The starting design was a 94-residue minibinder set against a bacterial HTH arsR-type domain-containing protein.

Target sequence: MQMAHNGTMSPEALILVAARFKVLAEPTRLQILQLLRNGEASVNELTEAVASTQPNVSKHLRVLQEADLVARRQDGNNVFYSIADKTVFKLCDVVCGSLKNKFEEQAAIFA

Starting binder sequence: SPLTPAEQRRKDVKYRAFQIGSEGAAALKEAGVDDPAVLRRANKAMRDLLVEHMLEGALPSEAEMREALRAEGFSEAQIDLVVAKVLEALARLQ

Modelled complex:
Amino acid sequence: MQMAHNGTMSPEALILVAARFKVLAEPTRLQILQLLRNGEASVNELTEAVASTQPNVSKHLRVLQEADLVARRQDGNNVFYSIADKTVFKLCDVVCGSLKNKFEEQAAIFA
Amino acid sequence: SPLTPAEQRRKDVKYRAFQIGSEGAAALKEAGVDDPAVLRRANKAMRDLLVEHMLEGALPSEAEMREALRAEGFSEAQIDLVVAKVLEALARLQ
């Protein structure tokens, strides 16, 4: 399946891209991805740092794993998650940068 | 379930401390430390110290950061790398 060529996207590619955005359209999942950006972590460690419960964090990790954004590793009795697709951060960084610029422009108007 | 403002602040502090500790550990990874357990140990040492101070509205001193890492068995060269990155990350909060 051809995803894109010469800047155009096939109808099939649009469906896949939209599905990726749906996975990313959740603040808790974005927090989890940010916490995993520089290394692996357990469910308990992630739960300590996000405003959610452990069952909900586990549910989000399953969604991220099914989307191939994170990978699960078992080491004895411990389970760790890590980033499987680092390109997700290129997308997040672009969006974050765009939003930052918008807010700075709005703040400058009211200064 | 909604958090009180105080509970939200504690979670925000923990989130930020985790990110800063993780950046510090990444300095070791860039220097060739490949063992995930070592990287997590560096992150946890910095993260726990940061949470302790930040919940009181303060930041740990460089000496406190160095001692926490030394207590975990890191070499002075490794401590230099982690502390430099953590200080850089803390400067961005201003």

All structures and binding outcomes described here were computed, and no laboratory measurement supports them.

The binder met the target mainly through two helices. On helix 1, Lys11 hydrogen-bonded to the backbone of target Thr47 and Val50 and, like the binder's loop residue Leu3, lay against target Ala51. Binder Tyr15 rested on target Gln31 and Leu35, Phe18 on target Leu35, Glu45 and Ala49, and Ala26 on target Asn38. On helix 2, Pro36 and Arg40 met target Glu40, while Arg47 paired with target Glu45. Binder Lys29 and Arg40 sat near like charges, target Lys86 and Arg73 respectively.

Each mutant of the binder was made from, and compared with, the best design up to that point, called the reference.

## Mutant 1: p.Arg40Met/p.Arg47Tyr

Two helix 2 arginines were replaced. Arg40 had formed a salt bridge with target Glu40 and leaned on target Phe80, and Arg47 had bridged to target Glu45. Predicted affinity fell sharply. The mutant could not be placed reliably on the target, plausibly because it had lost its charge pairing, although the two mutations' effects could not be separated.

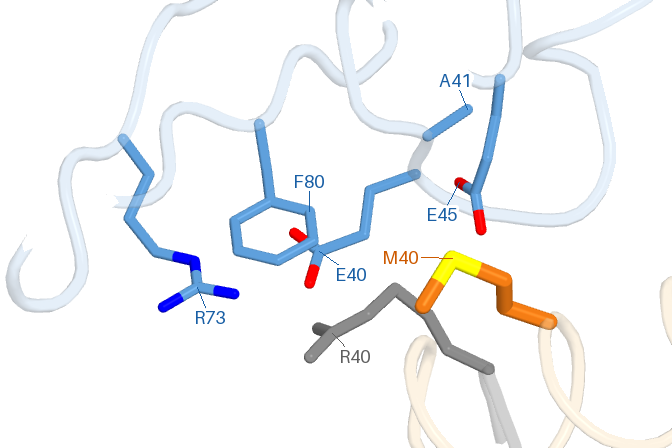
The p.Arg40Met site, with the old side chain in gray, the new one in orange, and target residues including Glu40, Arg73 and Phe80 in blue. The close-ups each come from a single predicted structure, whose polar contacts are dashed; the text goes by what most predictions agree on, which may be fewer bonds.

## Mutant 2: p.Phe18Trp/p.Gln19His

On helix 1, Phe18 had covered target Leu35, Glu45 and Ala49, while Gln19 had only grazed target Gln34 and Leu35. Computed binding went down. Trp18 hydrogen-bonded to the backbone of target Leu35 and exchanged target Ala49 for Ala41, and His19 settled against target Gln34 and Leu35. Binder Lys11 and Ser22 also gained hydrogen bonds, so the contacts did not readily explain the decline.

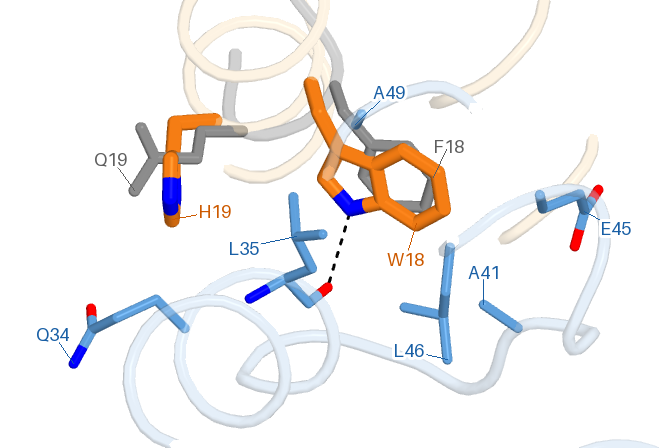
The p.Phe18Trp/p.Gln19His sites with target Gln34, Leu35, Ala41, Glu45 and Ala49.

## Mutant 3: p.Asp48Lys

This mutation reversed the charge of Asp48, a helix 2 residue with no lasting target contact. Predicted affinity was essentially unchanged, and the mutation was not kept. Lys48 found no partner either, which suggested that the position lay outside the interface.

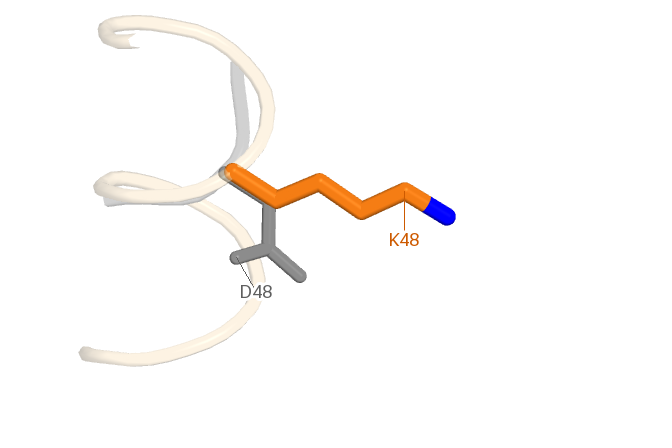
The p.Asp48Lys site, with no target residue near enough to draw.

## Mutant 4: p.Tyr15Ile/p.Arg40Leu

Aliphatic residues replaced Tyr15, which had rested on target Gln31 and Leu35, and Arg40, which had engaged target Glu40 and Phe80. By the model, the mutant was far less likely to bind. No dependable complex emerged, and the loss of the ring, the salt bridge or both could have been responsible.

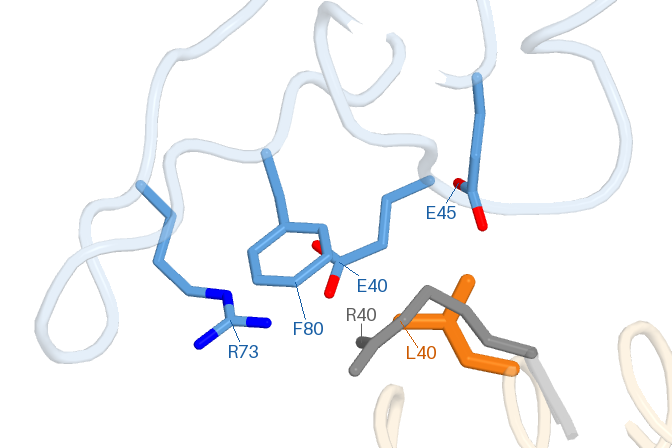
The p.Arg40Leu mutation beside target Glu40, Glu45, Arg73 and Phe80.

## Mutant 5: p.Ser22His

Ser22, on helix 1, had lightly brushed target Leu35, Asn38 and Gly39. Histidine there was predicted to weaken binding. It pressed against target Asn38 and Gly39 and hydrogen-bonded to the backbone of target Glu40, but binder Phe18 lost touch with target Ala49. The larger side chain may have nudged the helix out of its seat.

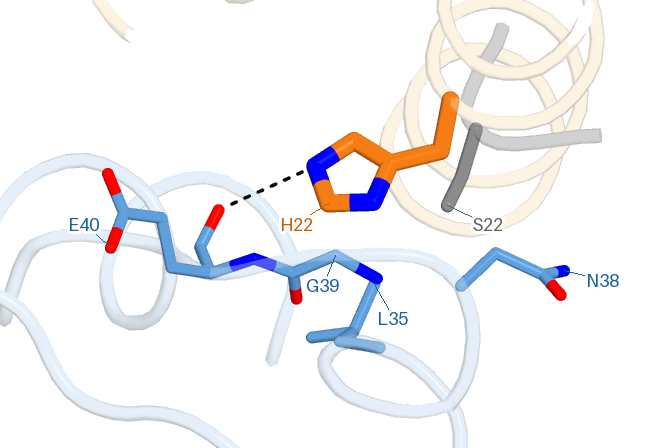
The p.Ser22His mutation with target Leu35, Asn38, Gly39 and Glu40.

## Mutant 6: p.Tyr15Asn/p.Arg40Met

The Tyr15 ring over target Gln31 and Leu35 gave way to a short amide, and Arg40, the partner of target Glu40, to methionine. Computed binding went down steeply, and the model found no convincing arrangement of the chains. Every large loss so far had removed Arg40, which pointed to its salt bridge, but a second mutation had always been present.

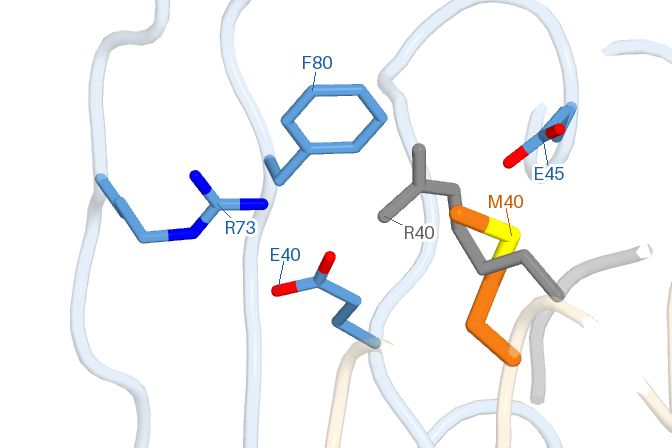
The p.Arg40Met mutation with target Glu40, Glu45, Arg73 and Phe80.

## Mutant 7: p.Asn43Arg

Asn43, on helix 2, had made no persistent contact with the target. With arginine in its place, predicted affinity rose, and this mutant became the reference. Arg43 hydrogen-bonded to the backbone of target Glu40 and formed a salt bridge with target Glu45, while binder Arg47 switched from that glutamate to target Glu48. The long, positive side chain probably reached an acidic surface that asparagine could not.

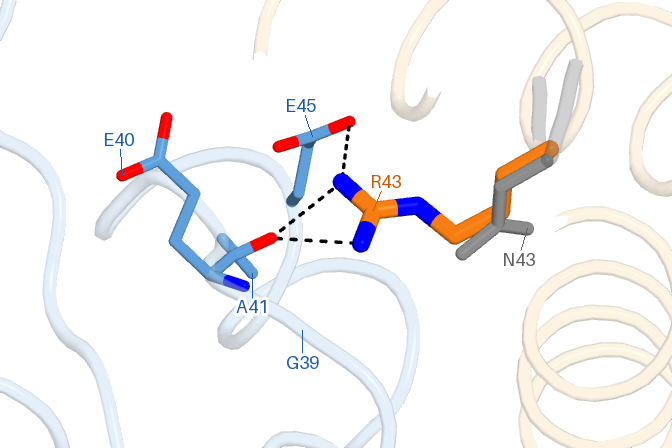
The p.Asn43Arg site with target Gly39, Glu40, Ala41 and Glu45.

## Mutant 8: p.Arg47Phe

Phenylalanine replaced Arg47, now the salt-bridge partner of target Glu48. Computed binding went up, and the mutation was carried forward with Arg43. Phe47 lay against target Glu48 and binder Lys14 took over the salt bridge, although binder Phe18 lost a contact with target Ala41. The gain may have come from covering the glutamate's nonpolar stem while its charge remained paired.

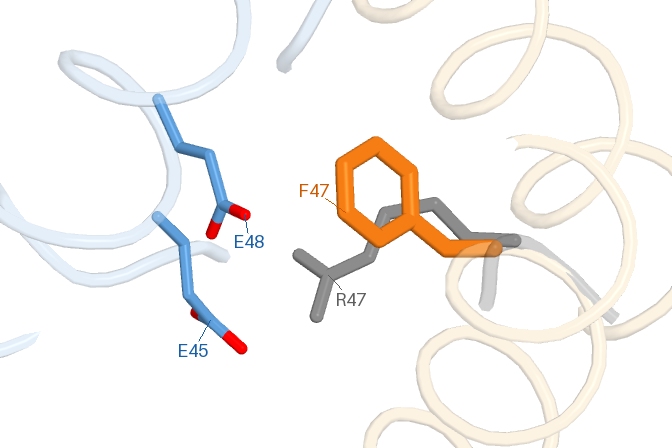
The p.Arg47Phe mutation beside target Glu45 and Glu48.

## Mutant 9: p.Ala26His

Ala26, which sat against target Asn38 from helix 1, was enlarged to histidine. The model rated binding about equally likely, so the reference stood. His26 touched the same asparagine, and its extra bulk apparently found nothing more to engage.

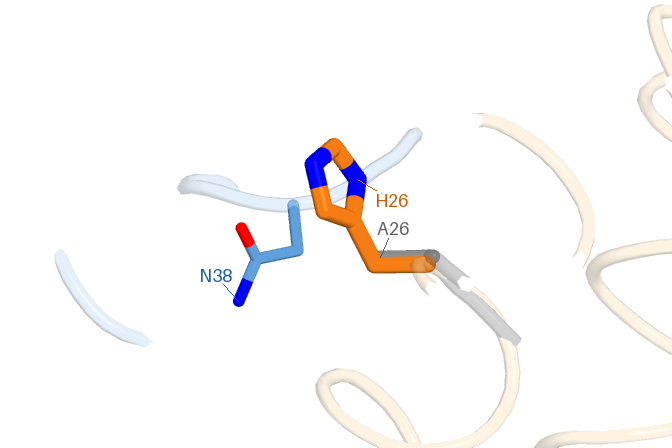
The p.Ala26His mutation next to target Asn38.

## Mutant 10: p.Gln19Leu/p.Leu39Phe

In the reference, Gln19 on helix 1 touched target Leu35, whereas Leu39 on helix 2 had no stable target contact. Together the mutations were predicted to strengthen binding, and both were kept. Leu19 nestled against target Gln34 and Leu35, and Phe39 lay over target Asn38 and Gly39. Binder Lys29 gained a hydrogen bond to the backbone of target Asn38, and Arg43 a contact with target Ala41. Closer packing along the target's helix and loop was a likely cause, though neither mutation could be credited alone.

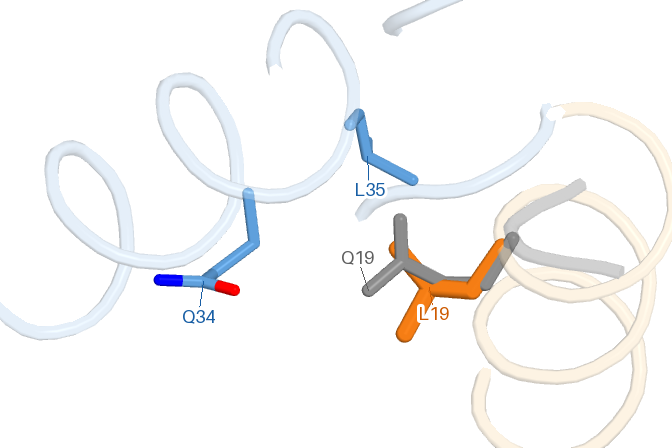
The p.Gln19Leu site with target Gln34 and Leu35.

## Mutant 11: p.Phe18Leu/p.Phe47His

Phe18 had spanned target Leu35, Glu45 and Ala49, and Phe47 had covered target Glu48. Replacing both made predicted affinity fall. Leu18 reached only target Leu35, His47 held no lasting contact, and binder Pro36 parted from target Glu40. The smaller side chains seemed to cover the target's helices less fully, with each one's share unresolved.

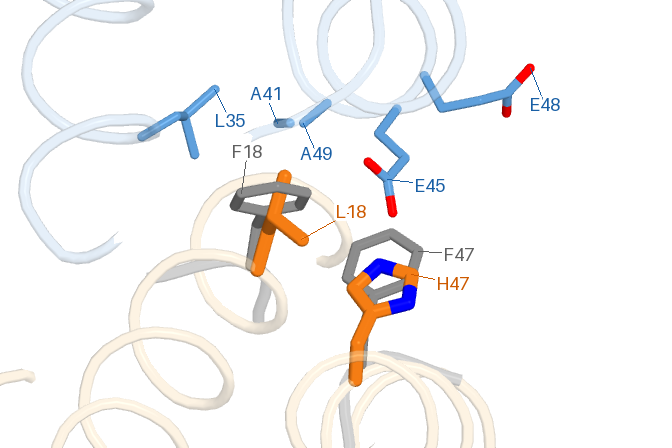
The p.Phe18Leu/p.Phe47His sites with target Leu35, Ala41, Glu45, Glu48 and Ala49.

## Mutant 12: p.Lys29Arg

Lys29 had donated a hydrogen bond from helix 1 to the backbone of target Asn38. Computed binding held level with arginine, and lysine was retained. Arg29 made the same bond, suggesting that either long, basic residue could serve.

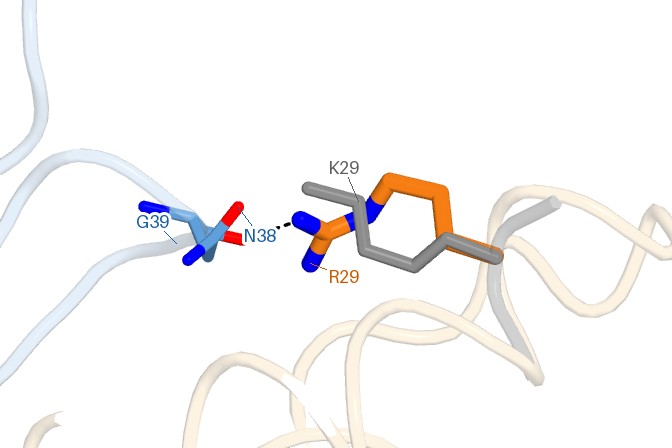
The p.Lys29Arg mutation near target Asn38 and Gly39.

## Mutant 13: p.Leu59Ile

Leu59, a loop residue without a regular target partner, was exchanged for its isomer. Predicted affinity stayed about the same, and the reference was unchanged. Ile59 also remained clear of the target, which probably made the side chain's branching unimportant.

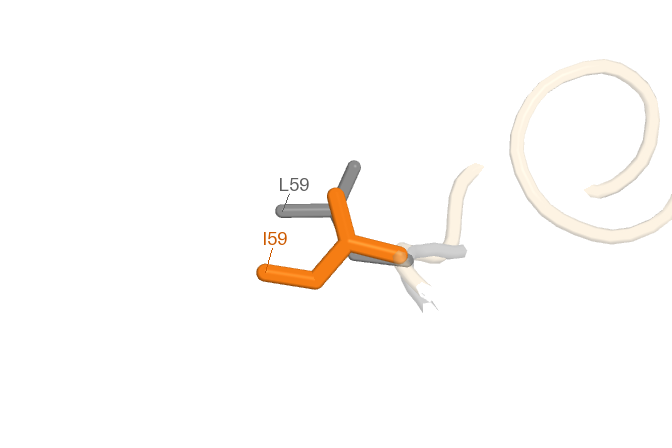
The p.Leu59Ile site, too far from the target for any of its residues to be drawn.

## Mutant 14: p.Tyr15Ser/p.Lys29His

Tyr15 had lain across target Gln31 and Leu35, and Lys29 had bonded to the backbone of target Asn38. By the model, this mutant was about as likely to bind as the reference, and it was not adopted. Ser15 hydrogen-bonded to target Gln31, His29 only skimmed target Asn38, and binder Phe47 lost contact with target Glu48. The new bond may have offset these losses; in this setting, a ring at position 15 was dispensable.

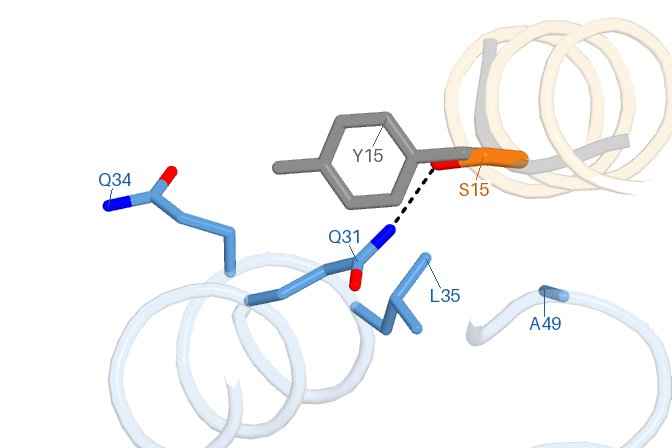
The p.Tyr15Ser mutation with target Gln31, Gln34, Leu35 and Ala49.

## Mutant 15: p.Glu23Gln

This mutation neutralized Glu23, a helix 1 residue in marginal contact with target Asn38. Computed binding showed no clear shift, and glutamate stayed. Gln23 was just as peripheral, so the charge there appeared to matter little.

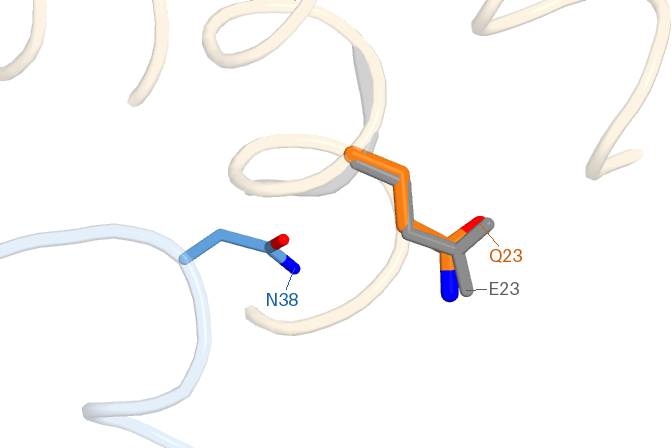
The p.Glu23Gln site with target Asn38.

## Mutant 16: p.Leu3Asp/p.Tyr15Leu

Leu3 had leaned on target Ala51, and Tyr15 on target Gln31 and Leu35. Predicted affinity fell far below that of the reference. The modelled placement was too uncertain to assign contacts. Aspartate may have been a poor neighbor for the nonpolar alanine, and leucine offered neither tyrosine's ring nor serine's hydroxyl, but neither effect was isolated.

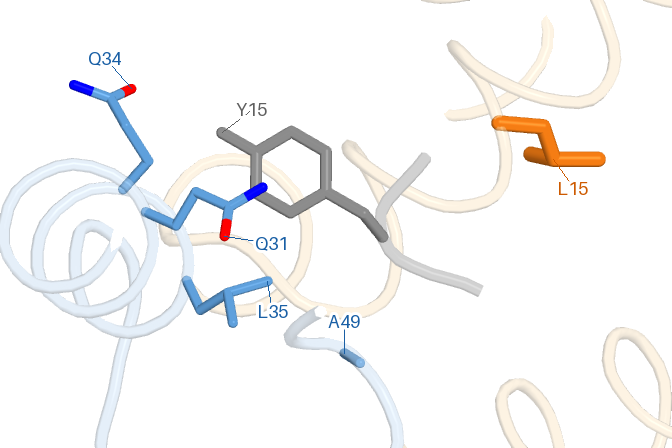
The p.Tyr15Leu mutation, overlaid on the reference's pose, with target Gln31, Gln34, Leu35 and Ala49.

## Mutant 17: p.Tyr15Gln/p.Ser22His

Both mutations lay on helix 1, where Tyr15 had contacted target Gln31 and Leu35, and Ser22 had just reached target Leu35 and Asn38. The pair was predicted to weaken binding greatly, and no trustworthy binding mode resulted. His22 had been unfavorable by itself in an earlier reference and probably contributed again, while the part played by Gln15 remained unknown.

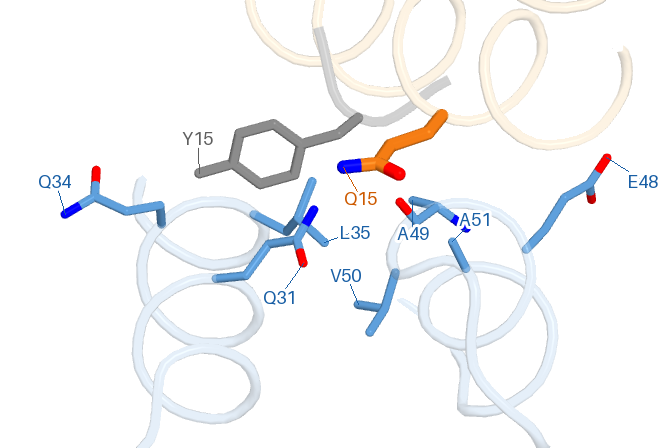
The p.Tyr15Gln site amid target residues including Gln31, Gln34, Leu35 and Ala49.

## Mutant 18: p.Leu19Val

Leu19, which had rested on target Gln34 and Leu35, was shortened to valine. Computed binding was much the same, and leucine was kept. Val19 only grazed target Leu35, but binder Tyr15 picked up target Gln34, perhaps making up the difference.

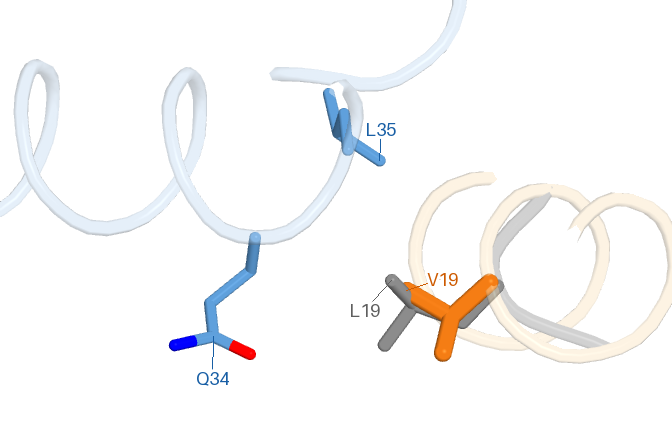
The p.Leu19Val mutation beside target Gln34 and Leu35.

## The final design and the target's preferences

The best design was mutant 10, which carried p.Gln19Leu/p.Leu39Phe/p.Asn43Arg/p.Arg47Phe relative to the start. Its predicted binding was far better than the starting design's, and its interface was modelled with confidence.

Final binder sequence: SPLTPAEQRRKDVKYRAFLIGSEGAAALKEAGVDDPAVFRRARKAMFDLLVEHMLEGALPSEAEMREALRAEGFSEAQIDLVVAKVLEALARLQ

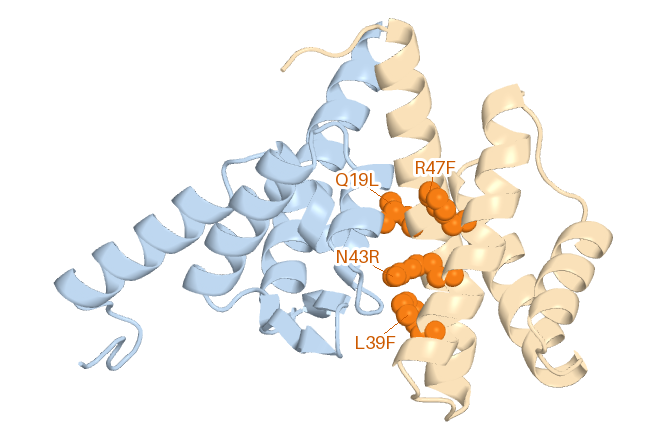
The whole final complex, with the target in pale blue, the binder in pale orange, and side chains that differ from the start as orange spheres.

The predictions favored long, positive side chains opposite the target's glutamates: Arg40 for target Glu40, Arg43 for target Glu45 and Lys14 for target Glu48. Of these, only Arg43 was tested alone. They also favored nonpolar cover beside those charge pairs, with Phe47 on target Glu48, Phe18 between target Leu35 and Ala49, and the jointly introduced Leu19 and Phe39 on the target's Gln34–Leu35 and Asn38–Gly39 segments. Binder Leu3 and Lys11 held the edge near target Ala51, and either lysine or arginine at position 29 reached the backbone of target Asn38.

The predictions argued against histidine at binder position 22, and against the paired mutations that removed Arg40, resized Phe18 or put a charge on position 3. Tyrosine remained the safest choice at position 15, where only serine appeared in a tolerated mutant and no replacement was tested alone. The mutations tried at binder positions 23, 26, 48 and 59 offered no computed gain.